Nanobody against a PadR-family regulator: residue-by-residue notes on the interface

The target is a DNA-binding PadR family transcriptional regulator from Acidobacteriota; the chain used here may be only one domain of it. The binder is a nanobody. Structures and binding effects alike are calculated, not measured, and whether any of these designs really binds is unknown. Residues are numbered sequentially along each chain.

Target sequence: MSDEVKLSHTAAMILQAVNIGYLYGFSVMELTGLPSGTVYPALRRLERDGLIRSQWEKQSLADEELRPPRKYYKLTRTGERAIVVVLKRYPLLAKLTPASEESLSKELPA

Starting nanobody: DVQLVESGGGLVQPGGSLRLSCAASESSSLFGLAAWYRQGPGEQRELVAVIAKGGVTDYADSVKGRFTISRDNAKNMVYLLMSNLRPEDTAVYYCNRFMVEPWGQGTQVTVSS

Here is the predicted structure of the unmutated complex.
């Protein structure tokens, strides 16, 4: 495995949060306890660096629930390679509780 | 509260094949990175394969080209297809999230004549 990925502990924590099913900024904030002023810039940097990508939920889903579409994040293939390295470096991040099945059933397809 | 159930082990001859299954009940224990490990008699537990939610994989050198990890995210299933089995593949096989220590009962694979 390449070891070229260098992430701060904060960025690693946020990448892992997305990896285990916390797919939007508020849920990442809830899991990590980090404020929006930390979480959203880190998500932007992770996307700029190609480790995650954002997508909007389908308009038809939002219309059925009578609300605006929400922005979700998912790991790219590069992000998936990176998270293996991250968890070796920061093994306690593997102990974070994955998102619940109920939370995940409302999300974009895998 | 997630249960992980390994299955599919058994006795096979050298050169044979088996497919192991790992089922998660209601939780997200397999979300993110799932892994198969094995432990042979008197051996340290070793990582066999890892698979990400989107399908990125990595394998131990000892199994590359012979084993294939896969997953079905809709069913919360992870599989290990083992081909061209050798006696040194004899072990108890375990699944879990990558780098997570609690282990289920495992499933015994024995490769012998």
């Amino acid at each position: 495995m390449s070891d070229e990925v260098k992430l701060s502990h904060t960025a690693a924590m946020i990448l892992q949060a997305v990896n285990i099913g916390y797919l939007y900024g508020f849920s990442v904030m809830e899991l990590t306890g980090l404020p929006s002023g930390t979480v959203y810039p880190a998500l932007r940097r992770l996307e700029r660096d190609g480790l995650i990508r954002s997508q909007w939920e389908k308009q038809s889903l939002a219309d059925e629930e009578l609300r605006p579409p929400r922005k979700y994040y998912k790991l790219t293939r590069t992000g998936e390679r990176a998270i293996v390295v991250v968890l070796k470096r920061y093994p306690l991040l593997a102990k974070l509780t994955p998102a619940s099945e109920e939370s995940l059933s409302k999300e974009l397809p895998a | 509260d997630v249960q992980l159930v390994e299955s599919g082990g058994g006795l096979v001859q050298p050169g044979g094949s088996l497919r192991l299954s790992c089922a998660a009940s209601e939780s997200s224990s397999l979300f993110g990175l799932a892994a198969w490990y094995r432990q042979g008699p008197g051996e340290q537990r070793e990582l066999v394969a890892v698979i990400a939610k989107g399908g990125v994989t990595d394998y131990a050198d000892s199994v590359k080209g012979r084993f294939t990890i896969s997953r079905d995210n809709a069913k919360n299933m992870v599989y290990l297809l083992m081909s061209n089995l050798r006696p040194e593949d004899t072990a108890v096989y375990y699944c879990n999230r990558f780098m997570v220590e609690p282990w289920g009962q495992g499933t015994q694979v024995t490769v012998s004549s």

The starting design sits mainly on helical parts of the target, with all three CDRs in contact. In CDR1, F31 lies against target L104, L33 against I83 and V84, G32 shares a backbone-to-backbone hydrogen bond with N19, and S28 hydrogen-bonds to the backbone of A99. In CDR2, A52 rests on E80, G54 makes a backbone hydrogen bond to E80, and V56 does the same while also covering R77, E80 and R81. CDR3 runs along another stretch: R97 on P98, F98 on L87 and K88, M99 on P91, and V100 on A94. Each mutant below is compared with the template, meaning the best design so far, which at first is this one.

1. R97H changes a CDR3 arginine that lies against target P98. The mutant underperforms the template by a wide margin in silico, so R97 stays. With H97, the model no longer settles the nanobody on this site. Histidine is shorter than arginine and probably covers P98 less well.

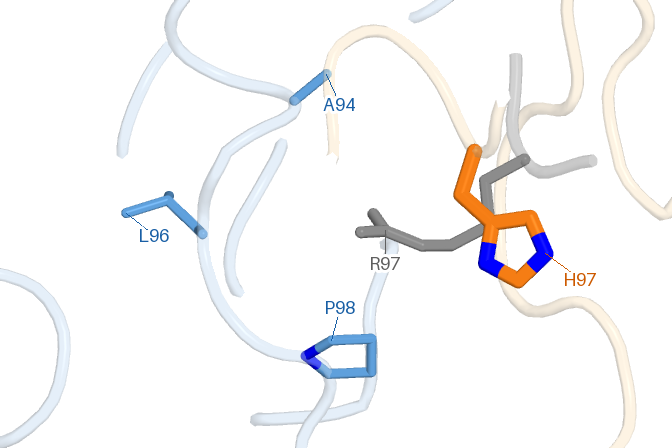
R97H in close-up, with the old side chain in gray, the new one in orange and target residues A94, L96 and P98 in blue. The close-ups each come from a single predicted structure, whose polar contacts are dashed; the text follows the consensus of the predictions, so the two can differ.

2. F31K changes the CDR1 phenylalanine that packs against target L104. In silico it falls far behind the template, which is kept. No reliable placement remains from which to read contacts for K31. A likely reason is that lysine swaps a nonpolar ring for a charged chain beside a leucine.

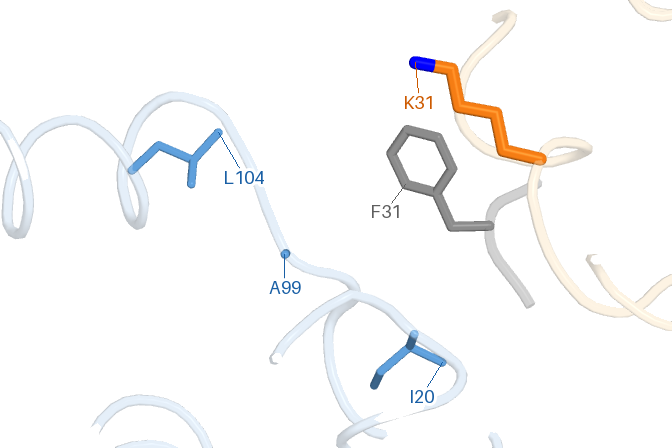
F31K beside target residues I20, A99 and L104.

3. F31Q puts a neutral, polar side chain at the same CDR1 position, in place of the ring on L104. This mutant also underperforms heavily in silico, and the template does not move. The predicted complex loses its definition. Glutamine carries no charge, so the likelier problem is the loss of the nonpolar aromatic surface.

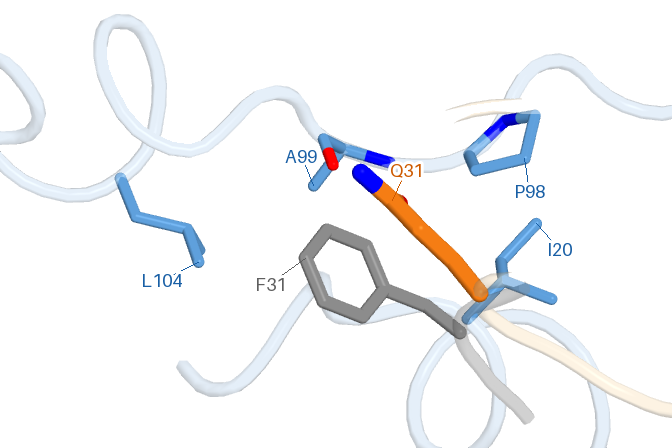
F31Q beside target residues I20, P98, A99 and L104.

4. D58V changes a CDR2 aspartate that has no steady contact with the target. The mutant outperforms the template in silico and becomes the new template, so V58 is carried forward. V58 now packs on target V84. Trading a charged side chain for a nonpolar one probably suits a valine neighbor better.

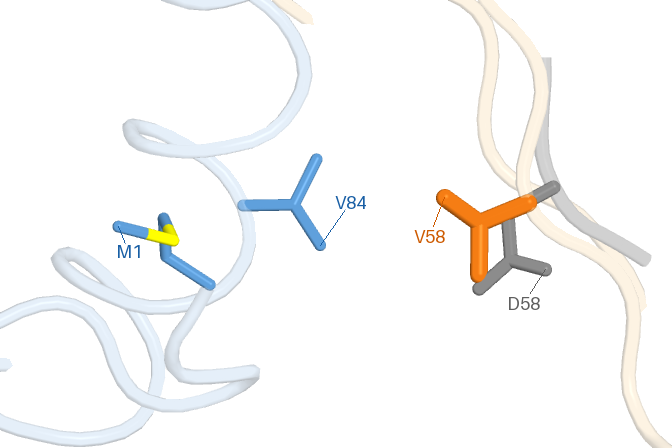
D58V beside target residues M1 and V84.

5. F31L, made on the template with V58, changes a phenylalanine that now touches both I20 and L104 of the target. Its in silico performance is far below the template's, and F31 is retained. The model cannot place the L31 version with confidence. Since leucine is itself nonpolar, greasiness alone seems not to be enough here; the aromatic ring probably matters.

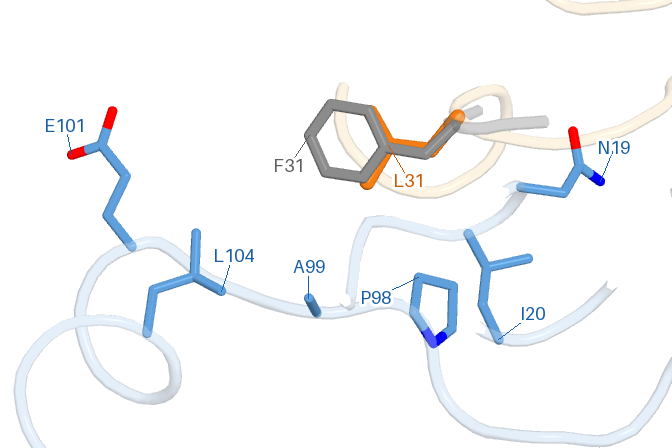
F31L beside target residues N19, I20, P98, A99, E101 and L104.

6. V100T changes a CDR3 valine that packs on target A94. In silico the mutant performs about level with the template, and V100 is kept. T100 has only marginal contact with A94. Threonine is close to valine in size but more polar, which may explain the thinner contact; the predicted cost is negligible.

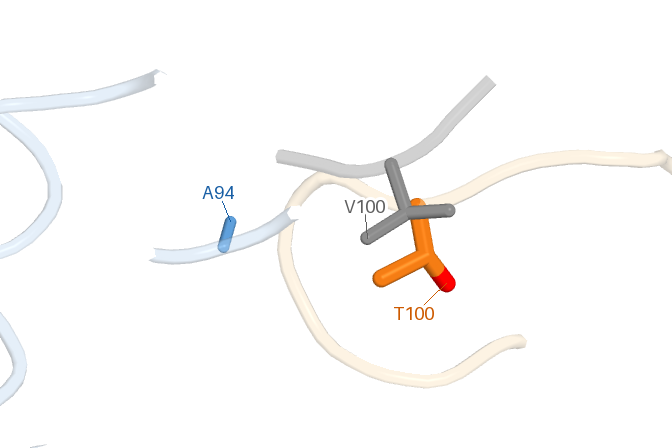
V100T beside target residue A94.

7. L33Y changes a CDR1 leucine that packs on target I83 and V84. The mutant trails the template badly in silico, leaving L33 in place. Y33 comes with no dependable binding arrangement. Tyrosine is larger and carries a polar hydroxyl, either of which could disturb a snug nonpolar contact.

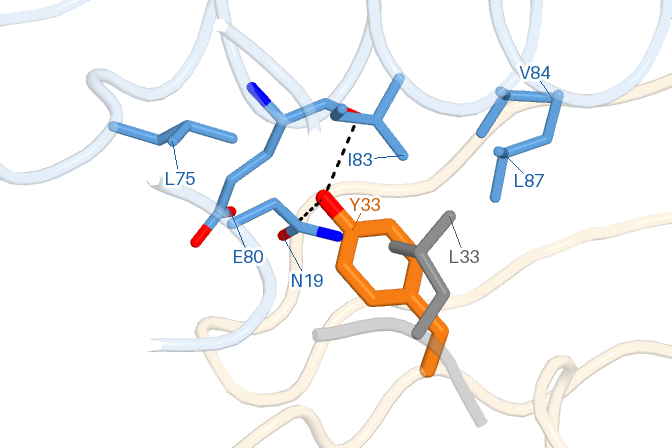
L33Y beside target residues N19, L75, E80, I83, V84 and L87.

8. R97V replaces the CDR3 arginine on target P98 with a compact nonpolar residue. It underperforms by a large margin in silico, and the template keeps its arginine. The modelled interface becomes too uncertain to interpret. Valine is nonpolar but much shorter than arginine, so reach is a plausible part of what is missing.

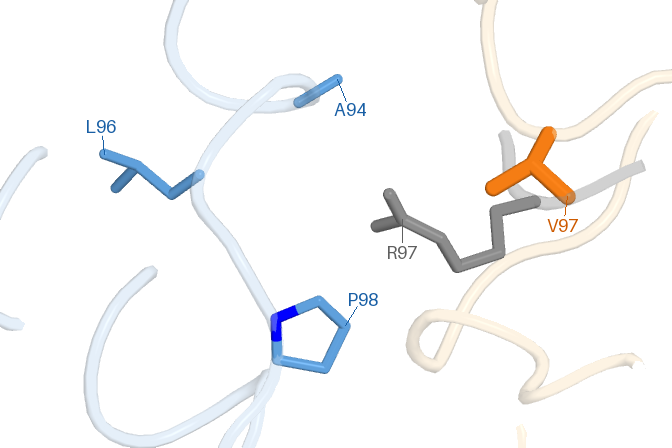
R97V beside target residues A94, L96 and P98.

9. A52G removes the small side chain of a CDR2 alanine that packs on target E80. In silico, the mutant is far worse than the template, which stands. The nanobody's position on the target is no longer clear. Glycine gives up the methyl group that alanine rests on E80, and the added backbone freedom may also hurt.

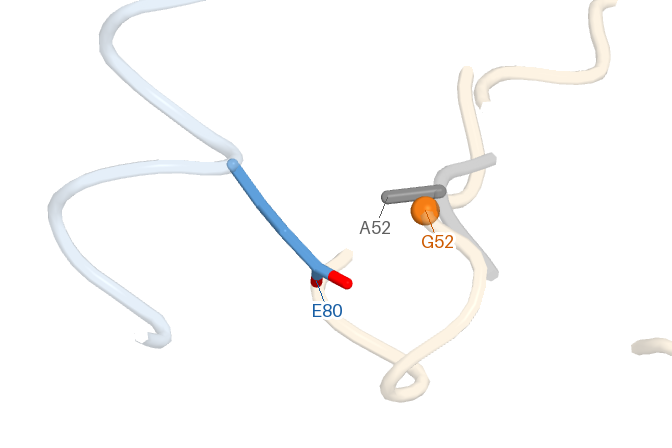
A52G beside target residue E80.

10. G54E changes a CDR2 glycine whose backbone hydrogen-bonds to target E80. The template outperforms this mutant strongly in silico, so G54 remains. E54 leaves the prediction without a trustworthy pose. Glutamate adds bulk where there was no side chain, and its negative charge is a poor match for nearby E80.

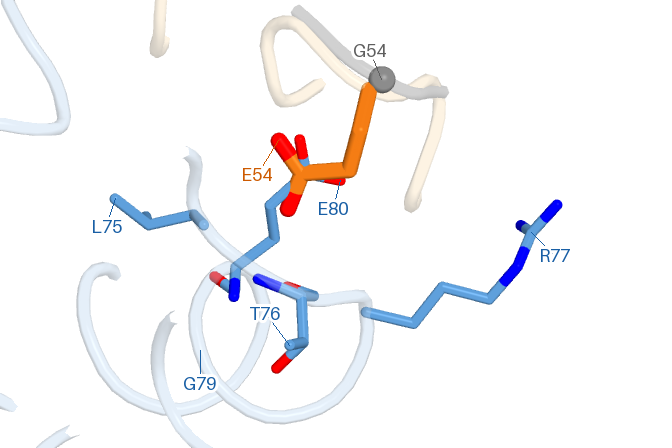
G54E, laid onto the earlier design's pose, beside target residues L75, T76, R77, G79 and E80.

11. A52I enlarges the CDR2 alanine that packs on target E80. Performance in silico drops far below the template, and A52 is kept. I52 yields no well-defined complex. The larger side chain may simply not fit in the space alanine fills.

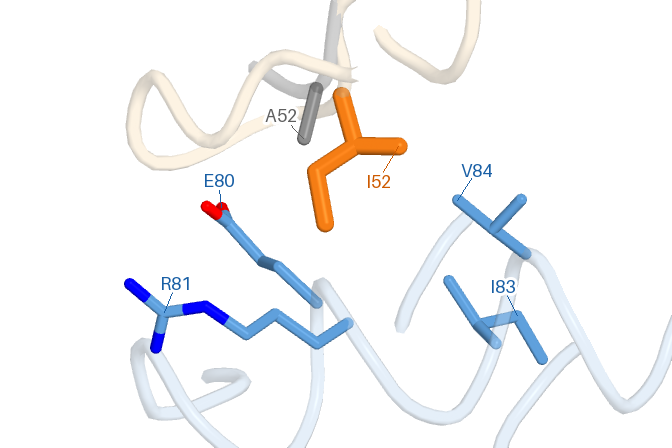
A52I, laid onto the earlier design's pose, beside target residues E80, R81, I83 and V84.

12. G32R changes a CDR1 glycine that shares a backbone-to-backbone hydrogen bond with target N19. The mutant underperforms greatly in silico; the template is unchanged. Where R32 would sit cannot be said with confidence. A long, charged side chain where glycine has none probably crowds this close backbone contact.

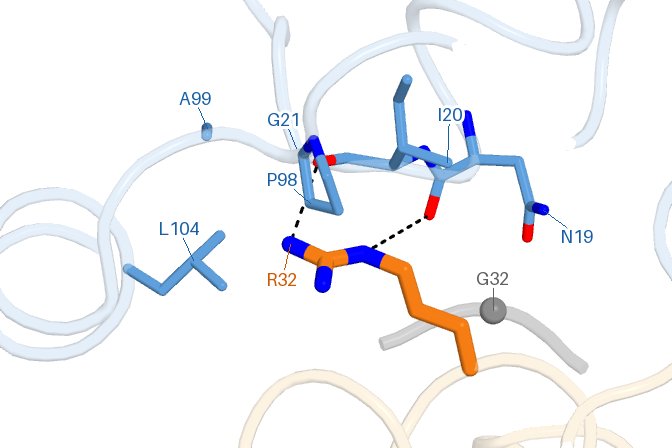
G32R beside target residues N19, I20, G21, P98, A99 and L104.

13. F31T replaces the CDR1 ring on target I20 and L104 with a small, partly polar side chain. In silico, the mutant lands well below the template, and F31 stays. The model gives T31 no secure footing on the site. Threonine has no ring and offers much less nonpolar surface to the two residues.

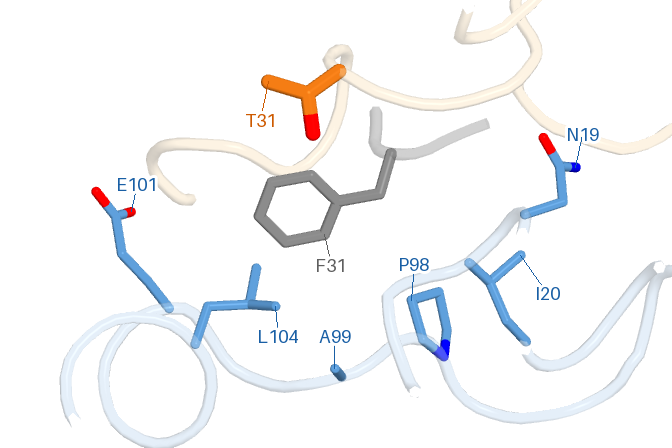
F31T, laid onto the earlier design's pose, beside target residues N19, I20, P98, A99, E101 and L104.

14. G54S gives the CDR2 glycine, which hydrogen-bonds to target E80 through its backbone, a small polar side chain. It too underperforms severely in silico, and the template holds. Confidence in the predicted placement disappears. Serine is small and uncharged, so even modest bulk may be unwelcome here, or the loop may need glycine's flexibility.

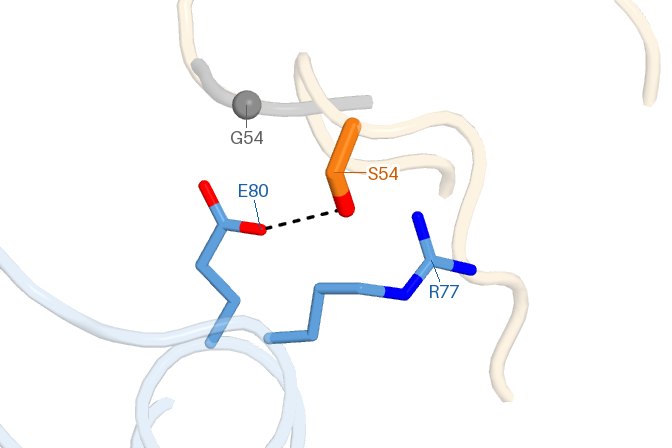
G54S beside target residues R77 and E80.

15. R97S puts a short polar side chain in place of the CDR3 arginine on target P98. The result in silico is far poorer than the template, so the arginine is retained. S97 is left without a definite bound arrangement. Like histidine and valine, serine is shorter than arginine, which fits the idea that this position needs reach.

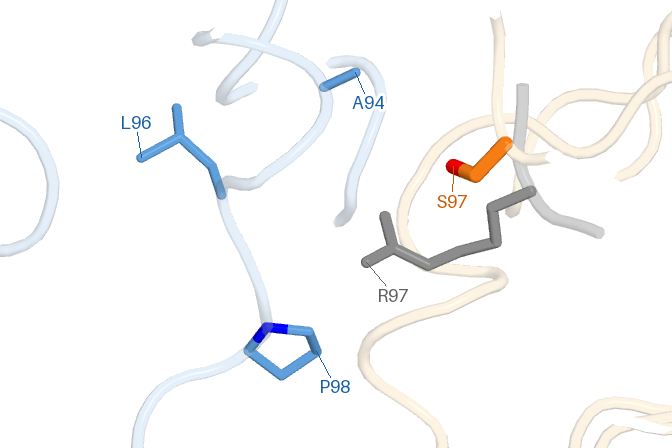
R97S beside target residues A94, L96 and P98.

16. F31W swaps one aromatic residue for a larger one at the CDR1 position facing target I20 and L104. In silico it neither outperforms nor underperforms the template appreciably, and F31 is kept. The W31 side chain hydrogen-bonds to the backbone of I20 and packs on I20, G21, L23, L104 and L108, while binder S27 loses its hydrogen bond to target E101. Keeping an aromatic ring probably preserves the placement, but the contacts don't settle why the wider coverage brings no predicted gain.

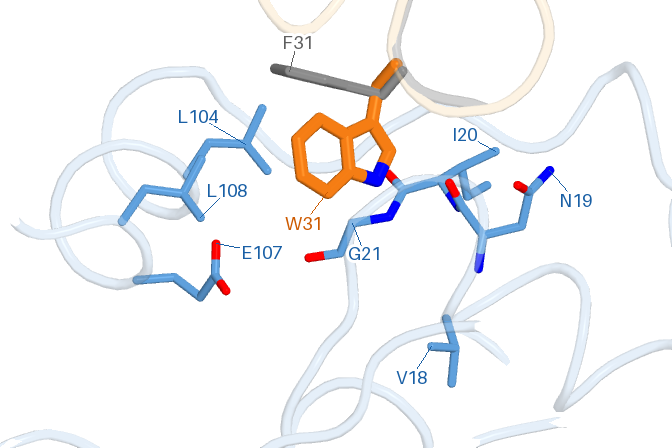
F31W beside target residues V18, N19, I20, G21, L104, E107 and L108.

17. F31Y keeps the ring that packs on target I20 and L104 and adds a hydroxyl. The mutant outperforms the template in silico and replaces it, so Y31 joins V58. Y31 packs on N19, I20, G21 and L104, although the S27 hydrogen bond to E101 is lost here as well. An aromatic side chain with some polarity plausibly suits a patch that mixes nonpolar residues with an asparagine.

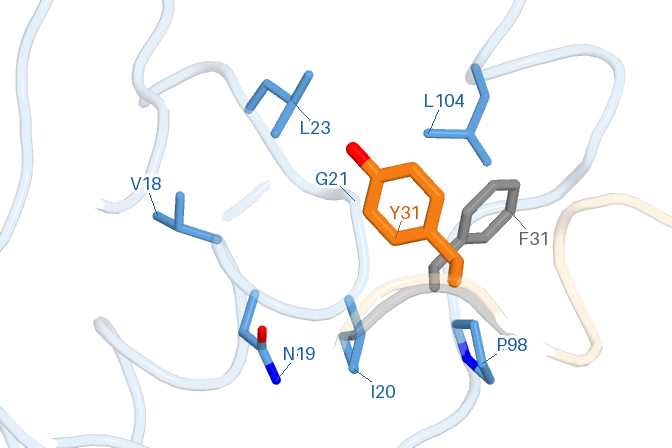
F31Y beside target residues V18, N19, I20, G21, L23, P98 and L104.

18. K53T changes a CDR2 lysine with only slight contact to target E80. In silico the mutant outperforms the template, and T53 is carried forward with Y31 and V58. T53 touches E80 just as lightly. Elsewhere, S29 now packs on E101, Y31 reaches L23, and binder E26 no longer sits close to the like-charged E101. These shifts may contribute, but the contacts at position 53 itself don't explain the gain.

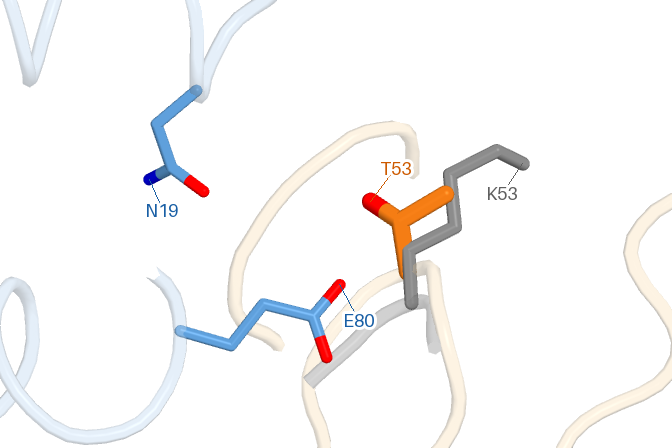
K53T beside target residues N19 and E80.

19. V56N changes a CDR2 valine that packs on target R77, E80 and R81 and also makes a backbone hydrogen bond to E80. The mutant underperforms by a wide margin in silico, so V56 stays. N56 has no reliably predicted set of contacts. Asparagine is similar in size but polar, which suggests that valine's nonpolar surface matters here.

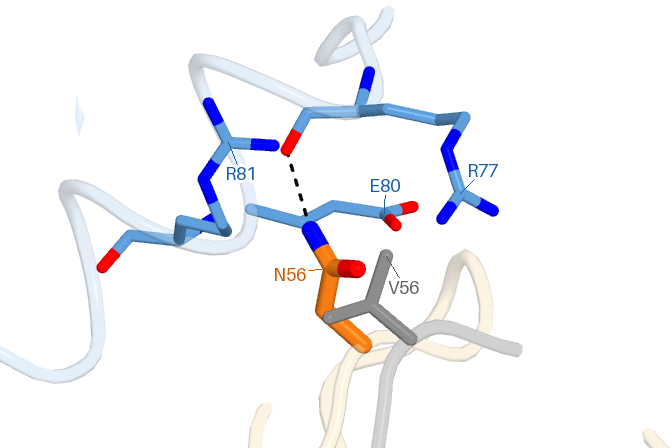
V56N beside target residues R77, E80 and R81.

The best design overall is the template with D58V + F31Y + K53T, and it outperforms the starting nanobody by a large margin in silico. Its interface is confidently predicted, with Y31 on N19, I20, G21, L23, L104 and L108. V58's packing on V84 is not among the final main contacts, so that explanation for its gain remains tentative.

Final nanobody: DVQLVESGGGLVQPGGSLRLSCAASESSSLYGLAAWYRQGPGEQRELVAVIATGGVTVYADSVKGRFTISRDNAKNMVYLLMSNLRPEDTAVYYCNRFMVEPWGQGTQVTVSS

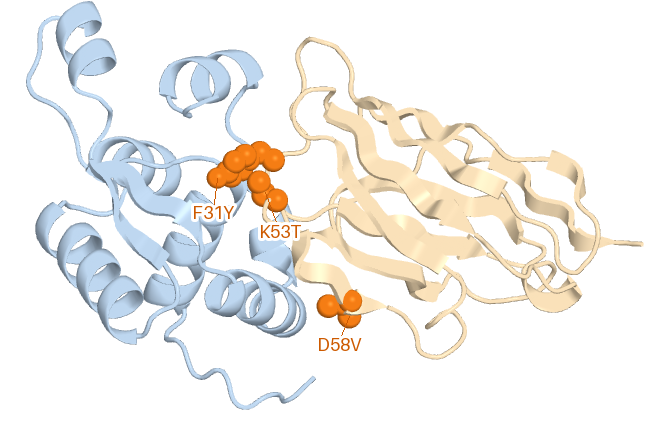
The whole final complex, with the target in pale blue, the nanobody in pale orange and the side chains that differ from the start as orange spheres.

What this target wants from a binder

The predictions favor an aromatic side chain at binder position 31, against target I20 and L104. Tyrosine does best, phenylalanine and tryptophan come out level, and lysine, glutamine, leucine and threonine all fail to hold a confident pose.

Around target E80, they favor close-fitting CDR2 residues: alanine at 52, where both glycine and isoleucine do badly; glycine at 54, where neither serine nor glutamate is tolerated; and nonpolar valine at 56 rather than asparagine. Leucine at 33 suits I83 and V84 better than tyrosine does, and glycine at 32 is preferred to arginine.

In CDR3, arginine at 97 is favored beside P98 over the shorter histidine, valine and serine. Position 100 is more forgiving, with valine and threonine about equal. F98 and M99 also line the interface, on V84, L87, K88 and P91, but they are untested.

At the edges, valine is favored over aspartate at 58, and threonine over lysine at 53, though the reason for the latter is unclear. What to avoid is bulk at the tight glycine and alanine positions, polar replacements at 56, and loss of the ring at 31.